Designing a minibinder against a Nostoc tyrosine-type recombinase/integrase

Target sequence: MRPPPPTRLPNKHYRSREYLTPSEVRSLLDAAFERKARYAHRDYTLMLMMFRHGLRVGEAVGAKCGLRWDALMWAERQIFITREKGSDSGVHPLRDDELVLLKELREMLPDSKYIFVSERGEVMSTDAVRKLLGRLAAQAGLDIKVHCHMMRHACGYYLVN

Starting binder sequence: MLSKEEMKKKLKIAAAMFSPNPTPVTPEEYQEGIDALIEYLAERYGVVLAESLREQGIDPEVLAYLPRMALRKLQ

Every structure here was predicted, and every reported effect rests on a computed assessment of the interface rather than on a measurement.

1. The first candidate combined Y65Q, L66M, M69Y and R72M in the binder's fourth helix and was expected to be a much weaker binder than the starting design. Y65 had lain against target F33, H41, Y44 and L101, with a hydrogen bond to H41. M69 had touched target H41 and E104, R72 had touched F33, and L66 had only grazed V100 and L101. The mutant could not be placed reliably. Losing the well-connected ring at 65 was a plausible cause, but no mutation was isolated.

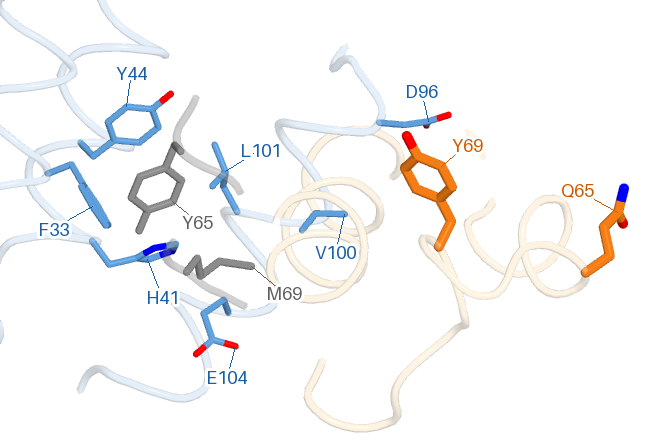
Y65Q and M69Y overlaid on the earlier pose near target F33, H41, Y44 and E104, with old side chains gray, new ones orange and target residues blue. The close-ups each come from a single predicted structure, whose polar contacts are dashed; the text goes by what most predictions agree on, which may be fewer bonds.

2. Y65R alone underperformed the starting design badly in silico, leaving no dependable binding arrangement. Arginine is long and can donate hydrogen bonds, but it brought a charged, flexible chain to the largely aromatic and hydrophobic patch around target F33, Y44 and L101. This suggested that the patch preferred tyrosine's broad, neutral ring.

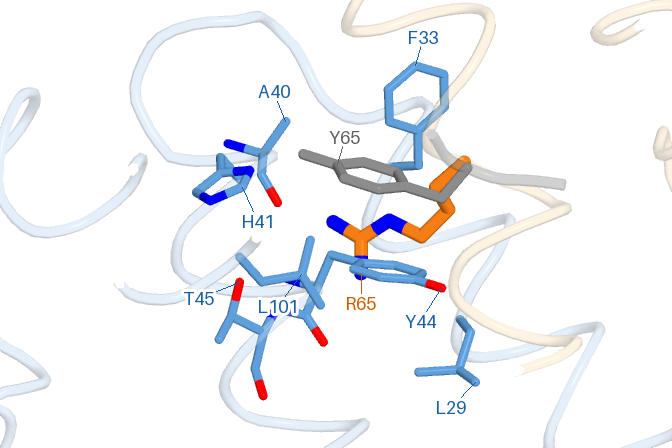
Y65R overlaid on the earlier pose beside target F33, H41, Y44 and L101.

3. Together, I58K, E61L, Y65D and L66Q were expected to hurt greatly. Binder I58 and L66 had been marginal contacts, whereas E61 had rested on target L29 and L48 and made a backbone hydrogen bond with target Y44. No trustworthy complex emerged. A short, charged aspartate seemed a poor substitute for Y65, although the other mutations may have contributed.

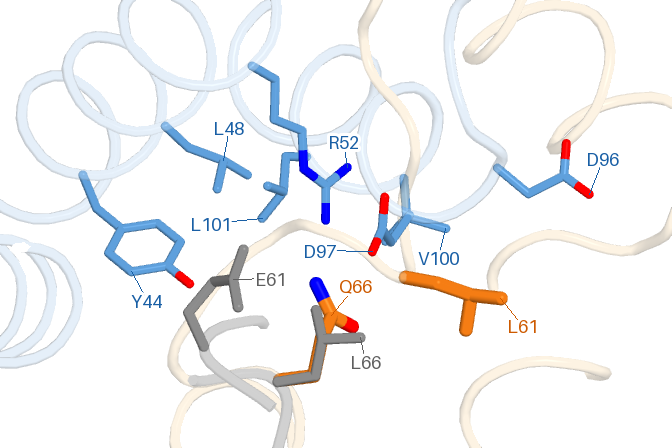
E61L and L66Q overlaid on the earlier pose near target Y44, L48, D97 and V100.

4. With A64V, the design was expected to be a much weaker binder. This alanine in the fourth helix had only brushed target D30, yet adding two methyl groups left the binder's placement uncertain. The contacts did not explain so large an effect.

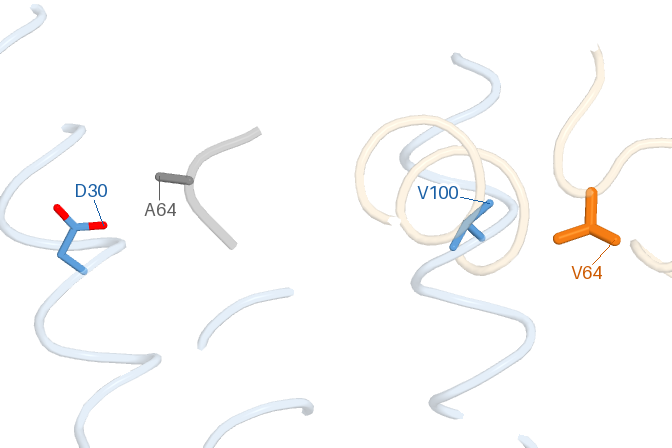
A64V overlaid on the earlier pose, with target D30 and V100.

5. The pair D59E and L66M outperformed the starting design in silico. In the loop before the fourth helix, D59 had formed salt bridges with target R52 and R95 but sat near the like-charged D97. The longer E59 lay against both arginines, kept the bridge to R95 and made a backbone hydrogen bond with D97. M66 rested on target D97 and V100, where leucine had made little contact. Either reduced repulsion or fuller packing could have been responsible, and both mutations were carried forward.

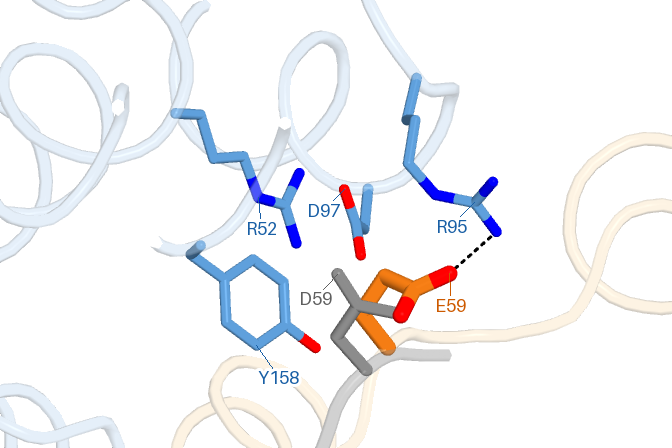
D59E among target R52, R95, D97 and Y158.

6. E61H, made on this new best design so far, was expected to hurt severely. Besides its contacts with target L29, L48 and Y44, binder E61 had by now gained a salt bridge to target R52. Histidine, usually neutral, could not replace that charge, which may have been part of why no credible pose was found.

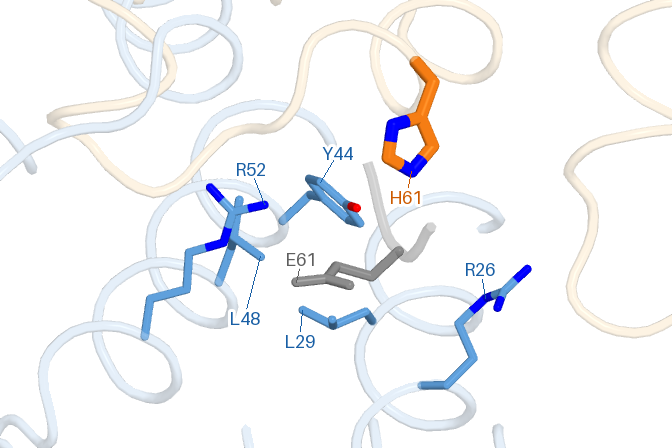
E61H overlaid on the earlier pose near target L29, Y44, L48 and R52.

7. K12E was expected to give a stronger binder and was kept. Neither residue at this position in the binder's first helix touched the target consistently. Elsewhere, binder P20 met target F33, M69 met E104 and K73 formed a salt bridge with E107, while R68 lost a bridge to D30 and R72 left F33. The charge reversal presumably acted indirectly, through the binder's fold or overall charge.

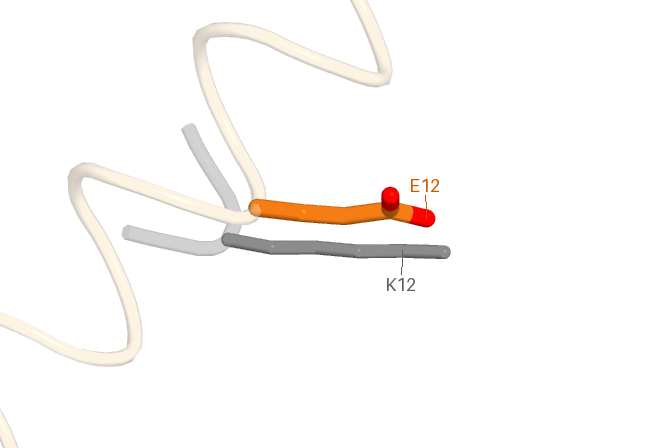
K12E, with no target residue close enough to be drawn.

8. E61H was tried again, now with E12 present, and underperformed the best design so far in silico. This time the complex could be modelled: H61 kept the contact with target L29 and the backbone hydrogen bond with Y44, but lost L48 and the salt bridge to R52. Binder E59 took over that bridge while moving near the like-charged target D97. In this setting, histidine apparently gave up more than it supplied.

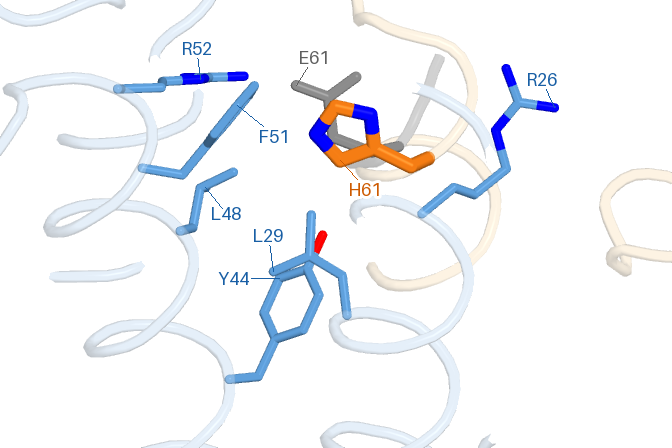
E61H beside target L29, Y44, L48 and R52.

9. Introducing R44K and E61K was expected to make a far weaker binder, and the resulting pose was unreliable. R44, in the binder's second helix, had formed salt bridges with target E104 and E107; lysine preserved the charge but lacked arginine's forked tip. E61K put a positive charge where an acid had paired with target R52. Repulsion there was plausible, though the two effects could not be separated.

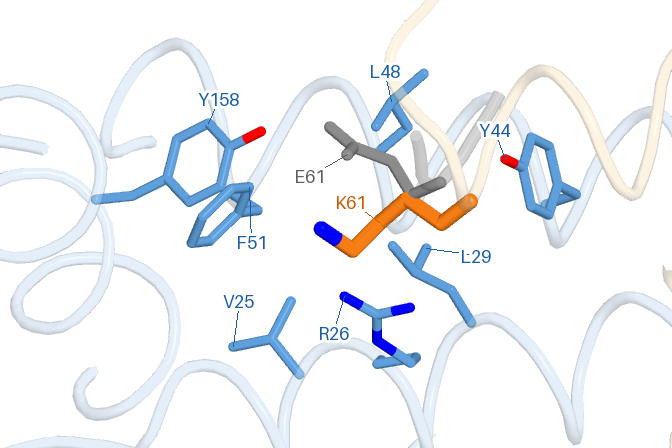
E61K near target R26, L29, Y44 and L48.

10. M17K with E61H underperformed by a wide margin in silico. M17, in the binder's first helix, had no stable contact with the target, while E61H again removed the acid that paired with target R52. No convincing placement was found. Since E61H alone had done less harm in this same background, M17K probably added to the damage, perhaps by disturbing the binder's own packing.

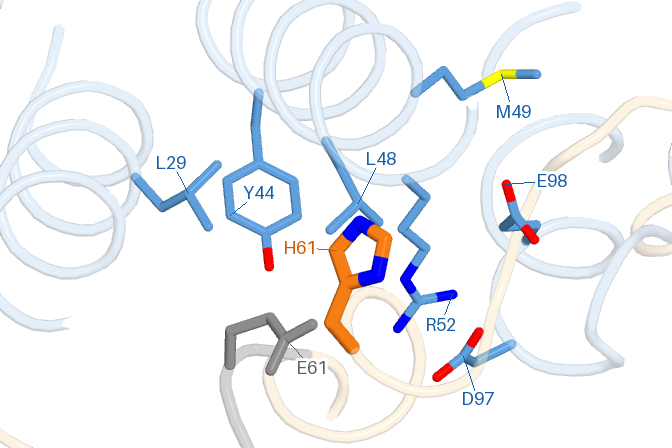
E61H overlaid on the earlier pose near target L29, Y44, L48 and R52.

11. The combination L49T, E59D, Y65D and P67G was expected to hurt greatly, and its position on the target remained unresolved. L49, in the binder's third helix, had nestled against target D96, V100 and K103. It and Y65 both became smaller and more polar, the acid beside target R52 and R95 was shortened, and P67 had no lasting contact to lose. Stripping hydrophobic surface from two sites was a likely but unproven cause.

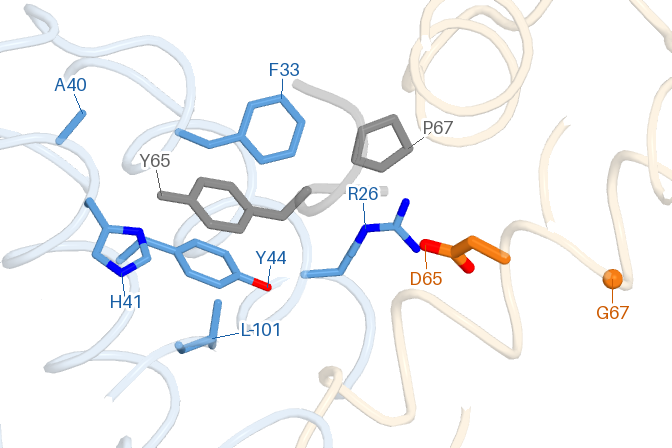
Y65D and P67G overlaid on the earlier pose, with target F33, H41, Y44 and L101.

12. A candidate carrying Q56E, E59Y, P60Q and Y65F was expected to be a much weaker binder. Binder Q56 had hydrogen-bonded to the backbone of target D96, so glutamate brought like charges together. E59Y removed the acid paired with target R95, P60 had only skimmed R26, and Y65F kept the ring but dropped its hydroxyl. Without a reliable pose, the loss could not be assigned to any one mutation.

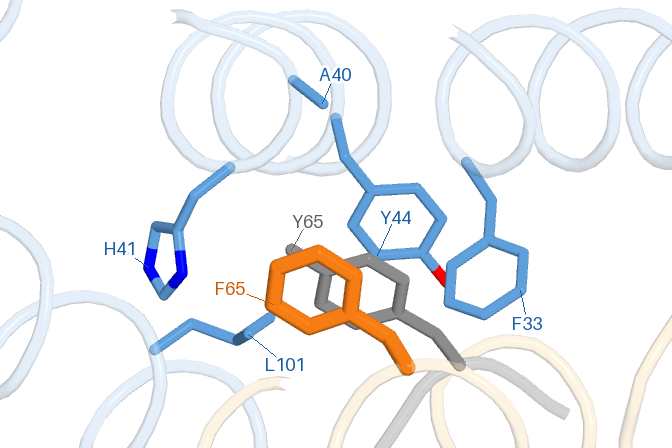
Y65F beside target F33, H41, Y44 and L101.

13. V48D, E61H, A64G and P67I together outperformed the best design so far in silico, and all four were carried forward. Binder H61 now lay against target L29, D30 and Y44, hydrogen-bonding to Y44 and to both the side chain and backbone of D30. Binder E59 supplied the salt bridge to target R52. G64 only grazed target F33, on which alanine had rested; binder D48 just reached target R77, and I67 made no persistent contact. Histidine had hurt on its own, so the accompanying mutations may have let it settle differently.

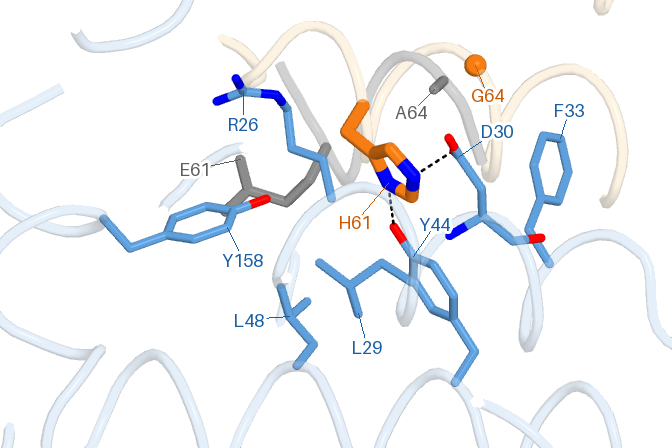
E61H and A64G near target L29, D30, F33 and Y44.

14. E59D, Y65F, R68E and M69Y left the design about level with the best design so far in silico, and were not kept. Binder D59 paired with target R26 instead of R52. F65 stayed against target F33, H41 and Y44 but lost L101 and the hydrogen bond to H41, and E68 gave up arginine's contacts with F33 and E34. Y69 reached beyond target E104 to M108 and E107, hydrogen-bonding to the latter. Gains may have offset losses, and the hydroxyl at 65 appeared dispensable in this combination.

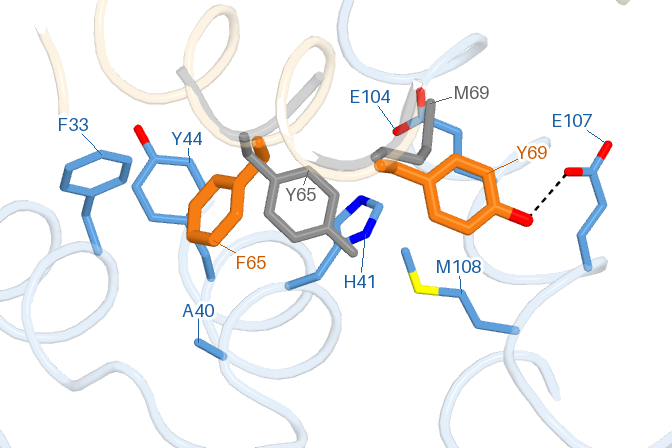
Y65F and M69Y near target F33, H41, E104 and E107, with the old binder laid onto the new pose.

15. The set D48V, E59D, H61E and G64R was expected to hurt. Binder V48 lost a faint contact with target R77, and D59 kept the bridge to R52 but left Y158. E61 and R64 formed new salt bridges with target R26 and D30, respectively. However, E61 lacked histidine's hydrogen bonds and placed its negative charge near D30, which may have outweighed the new pairings.

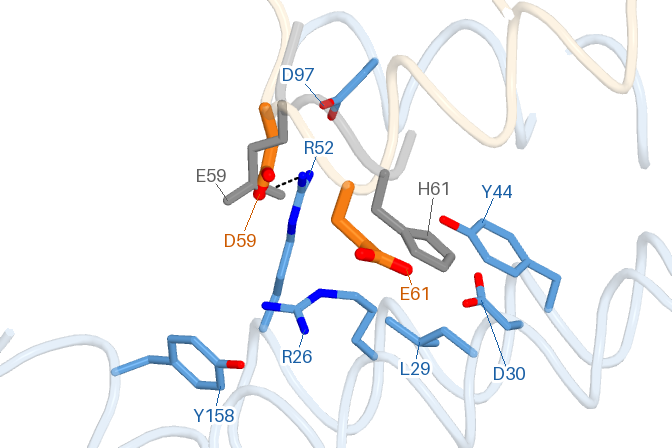
H61E and E59D among target R26, D30, Y44 and R52.

16. With L49M and G57P, the design underperformed sharply in silico. Binder M49 retained target L99, V100 and K103 but lost D96. In the loop after the third helix, G57 had made a backbone hydrogen bond with target R95, which P57 hardly reached. Binder L53 also lost its backbone hydrogen bond with target D96. Proline's rigid backbone may have distorted this turn, though methionine's share was unknown.

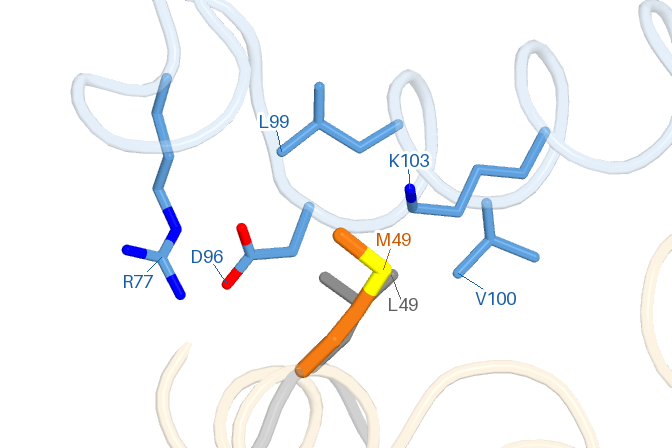
L49M beside target D96, L99, V100 and K103.

17. H61D plus Y65H was expected to yield a far weaker binder. Binder D61 gained a salt bridge with target R26 and kept a backbone hydrogen bond with Y44, but lost histidine's packing and its bonds to D30. H65 preserved the contacts with target F33, H41 and Y44, including the hydrogen bond to H41, yet no longer reached L101. Keeping that bond was evidently not enough when both side chains shrank.

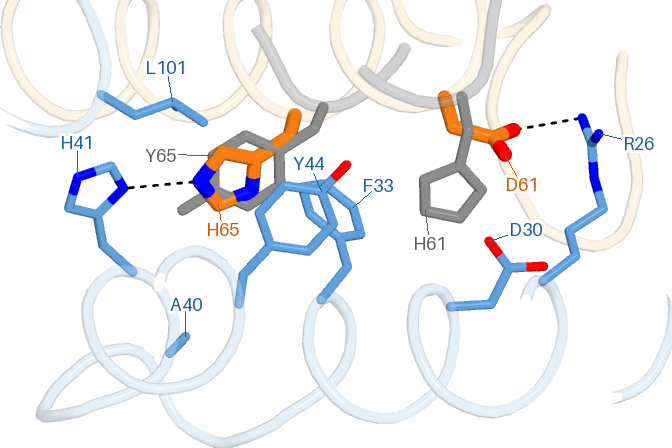
Y65H and H61D near target R26, D30, F33, H41 and Y44.

18. The single mutation E59M underperformed the best design so far in silico. Glutamate in this binder loop had paired with target R52 and rested on Y158, whereas methionine only skirted R52, R95 and D97. Because the two side chains are similar in length, the result suggested that this arginine-flanked site favored a negative charge.

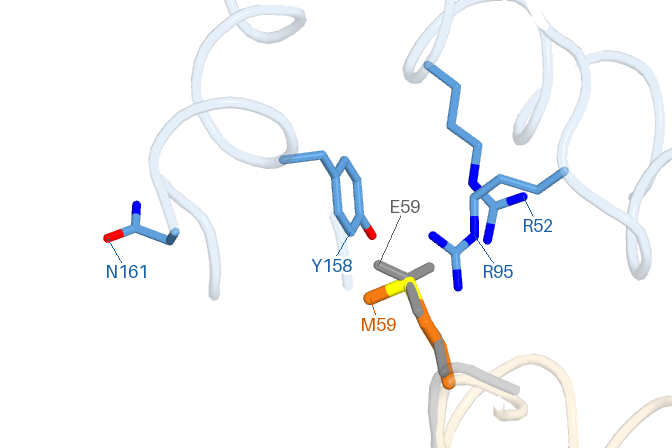
E59M near target R52, R95 and Y158.

19. Y65V was expected to hurt substantially. Binder V65 still touched target F33, Y44 and L101, but lost both the packing and the hydrogen bond with H41. Farther away, binder L53 and G57 lost their backbone hydrogen bonds with target D96 and R95. A small hydrophobic side chain apparently could not stand in for the ring, and the interface seemed to loosen beyond the mutated site.

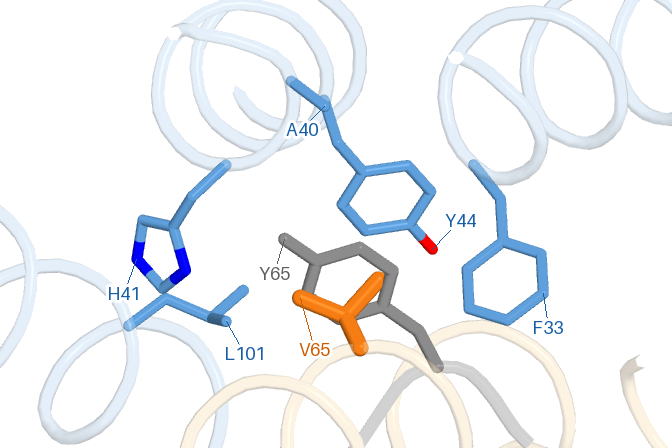
Y65V beside target F33, H41, Y44 and L101.

The best design overall was candidate 13, carrying K12E, V48D, D59E, E61H, A64G, L66M and P67I. It had a confidently predicted interface and was expected to be a much stronger binder than the starting design.

Final sequence: MLSKEEMKKKLEIAAAMFSPNPTPVTPEEYQEGIDALIEYLAERYGVDLAESLREQGIEPHVLGYMIRMALRKLQ

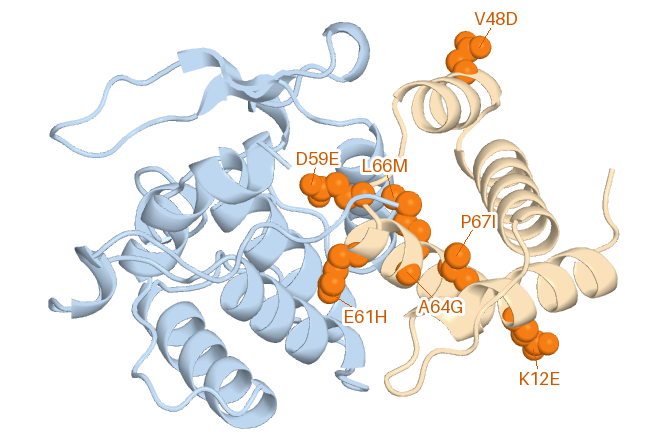
The final complex, with the target pale blue, the binder pale orange and the side chains that differ from the start shown as orange spheres.

The predictions favored a large aromatic ring at binder position 65, against target F33, H41, Y44 and L101. Tyrosine served throughout, and phenylalanine was tolerated in one combination. They also favored an acid at 59, near target R52. Histidine at 61, hydrogen-bonded to target D30 and Y44, was favored only when it arrived with D48, G64 and I67. Away from the interface, glutamate was preferred to lysine at 12.

The rest of the modelled interface was not tested one residue at a time. Binder L41, Y45, L49 and M66 gathered hydrophobic surface around target V100, and V62 rested on target L48. Binder S52, L53, Q56 and G57 supplied hydrogen bonds to target R95 and D96. Positive side chains met the target's acids, with R44 pairing with E104 and E107, K73 with E104, and R68 with E34.

The predictions argued against arginine or valine at 65, valine at 64 and methionine at 59. Less certainly, because they came with other mutations, proline at 57, lysine at 17 or 61, and small polar residues at 49 or 65 also looked best avoided.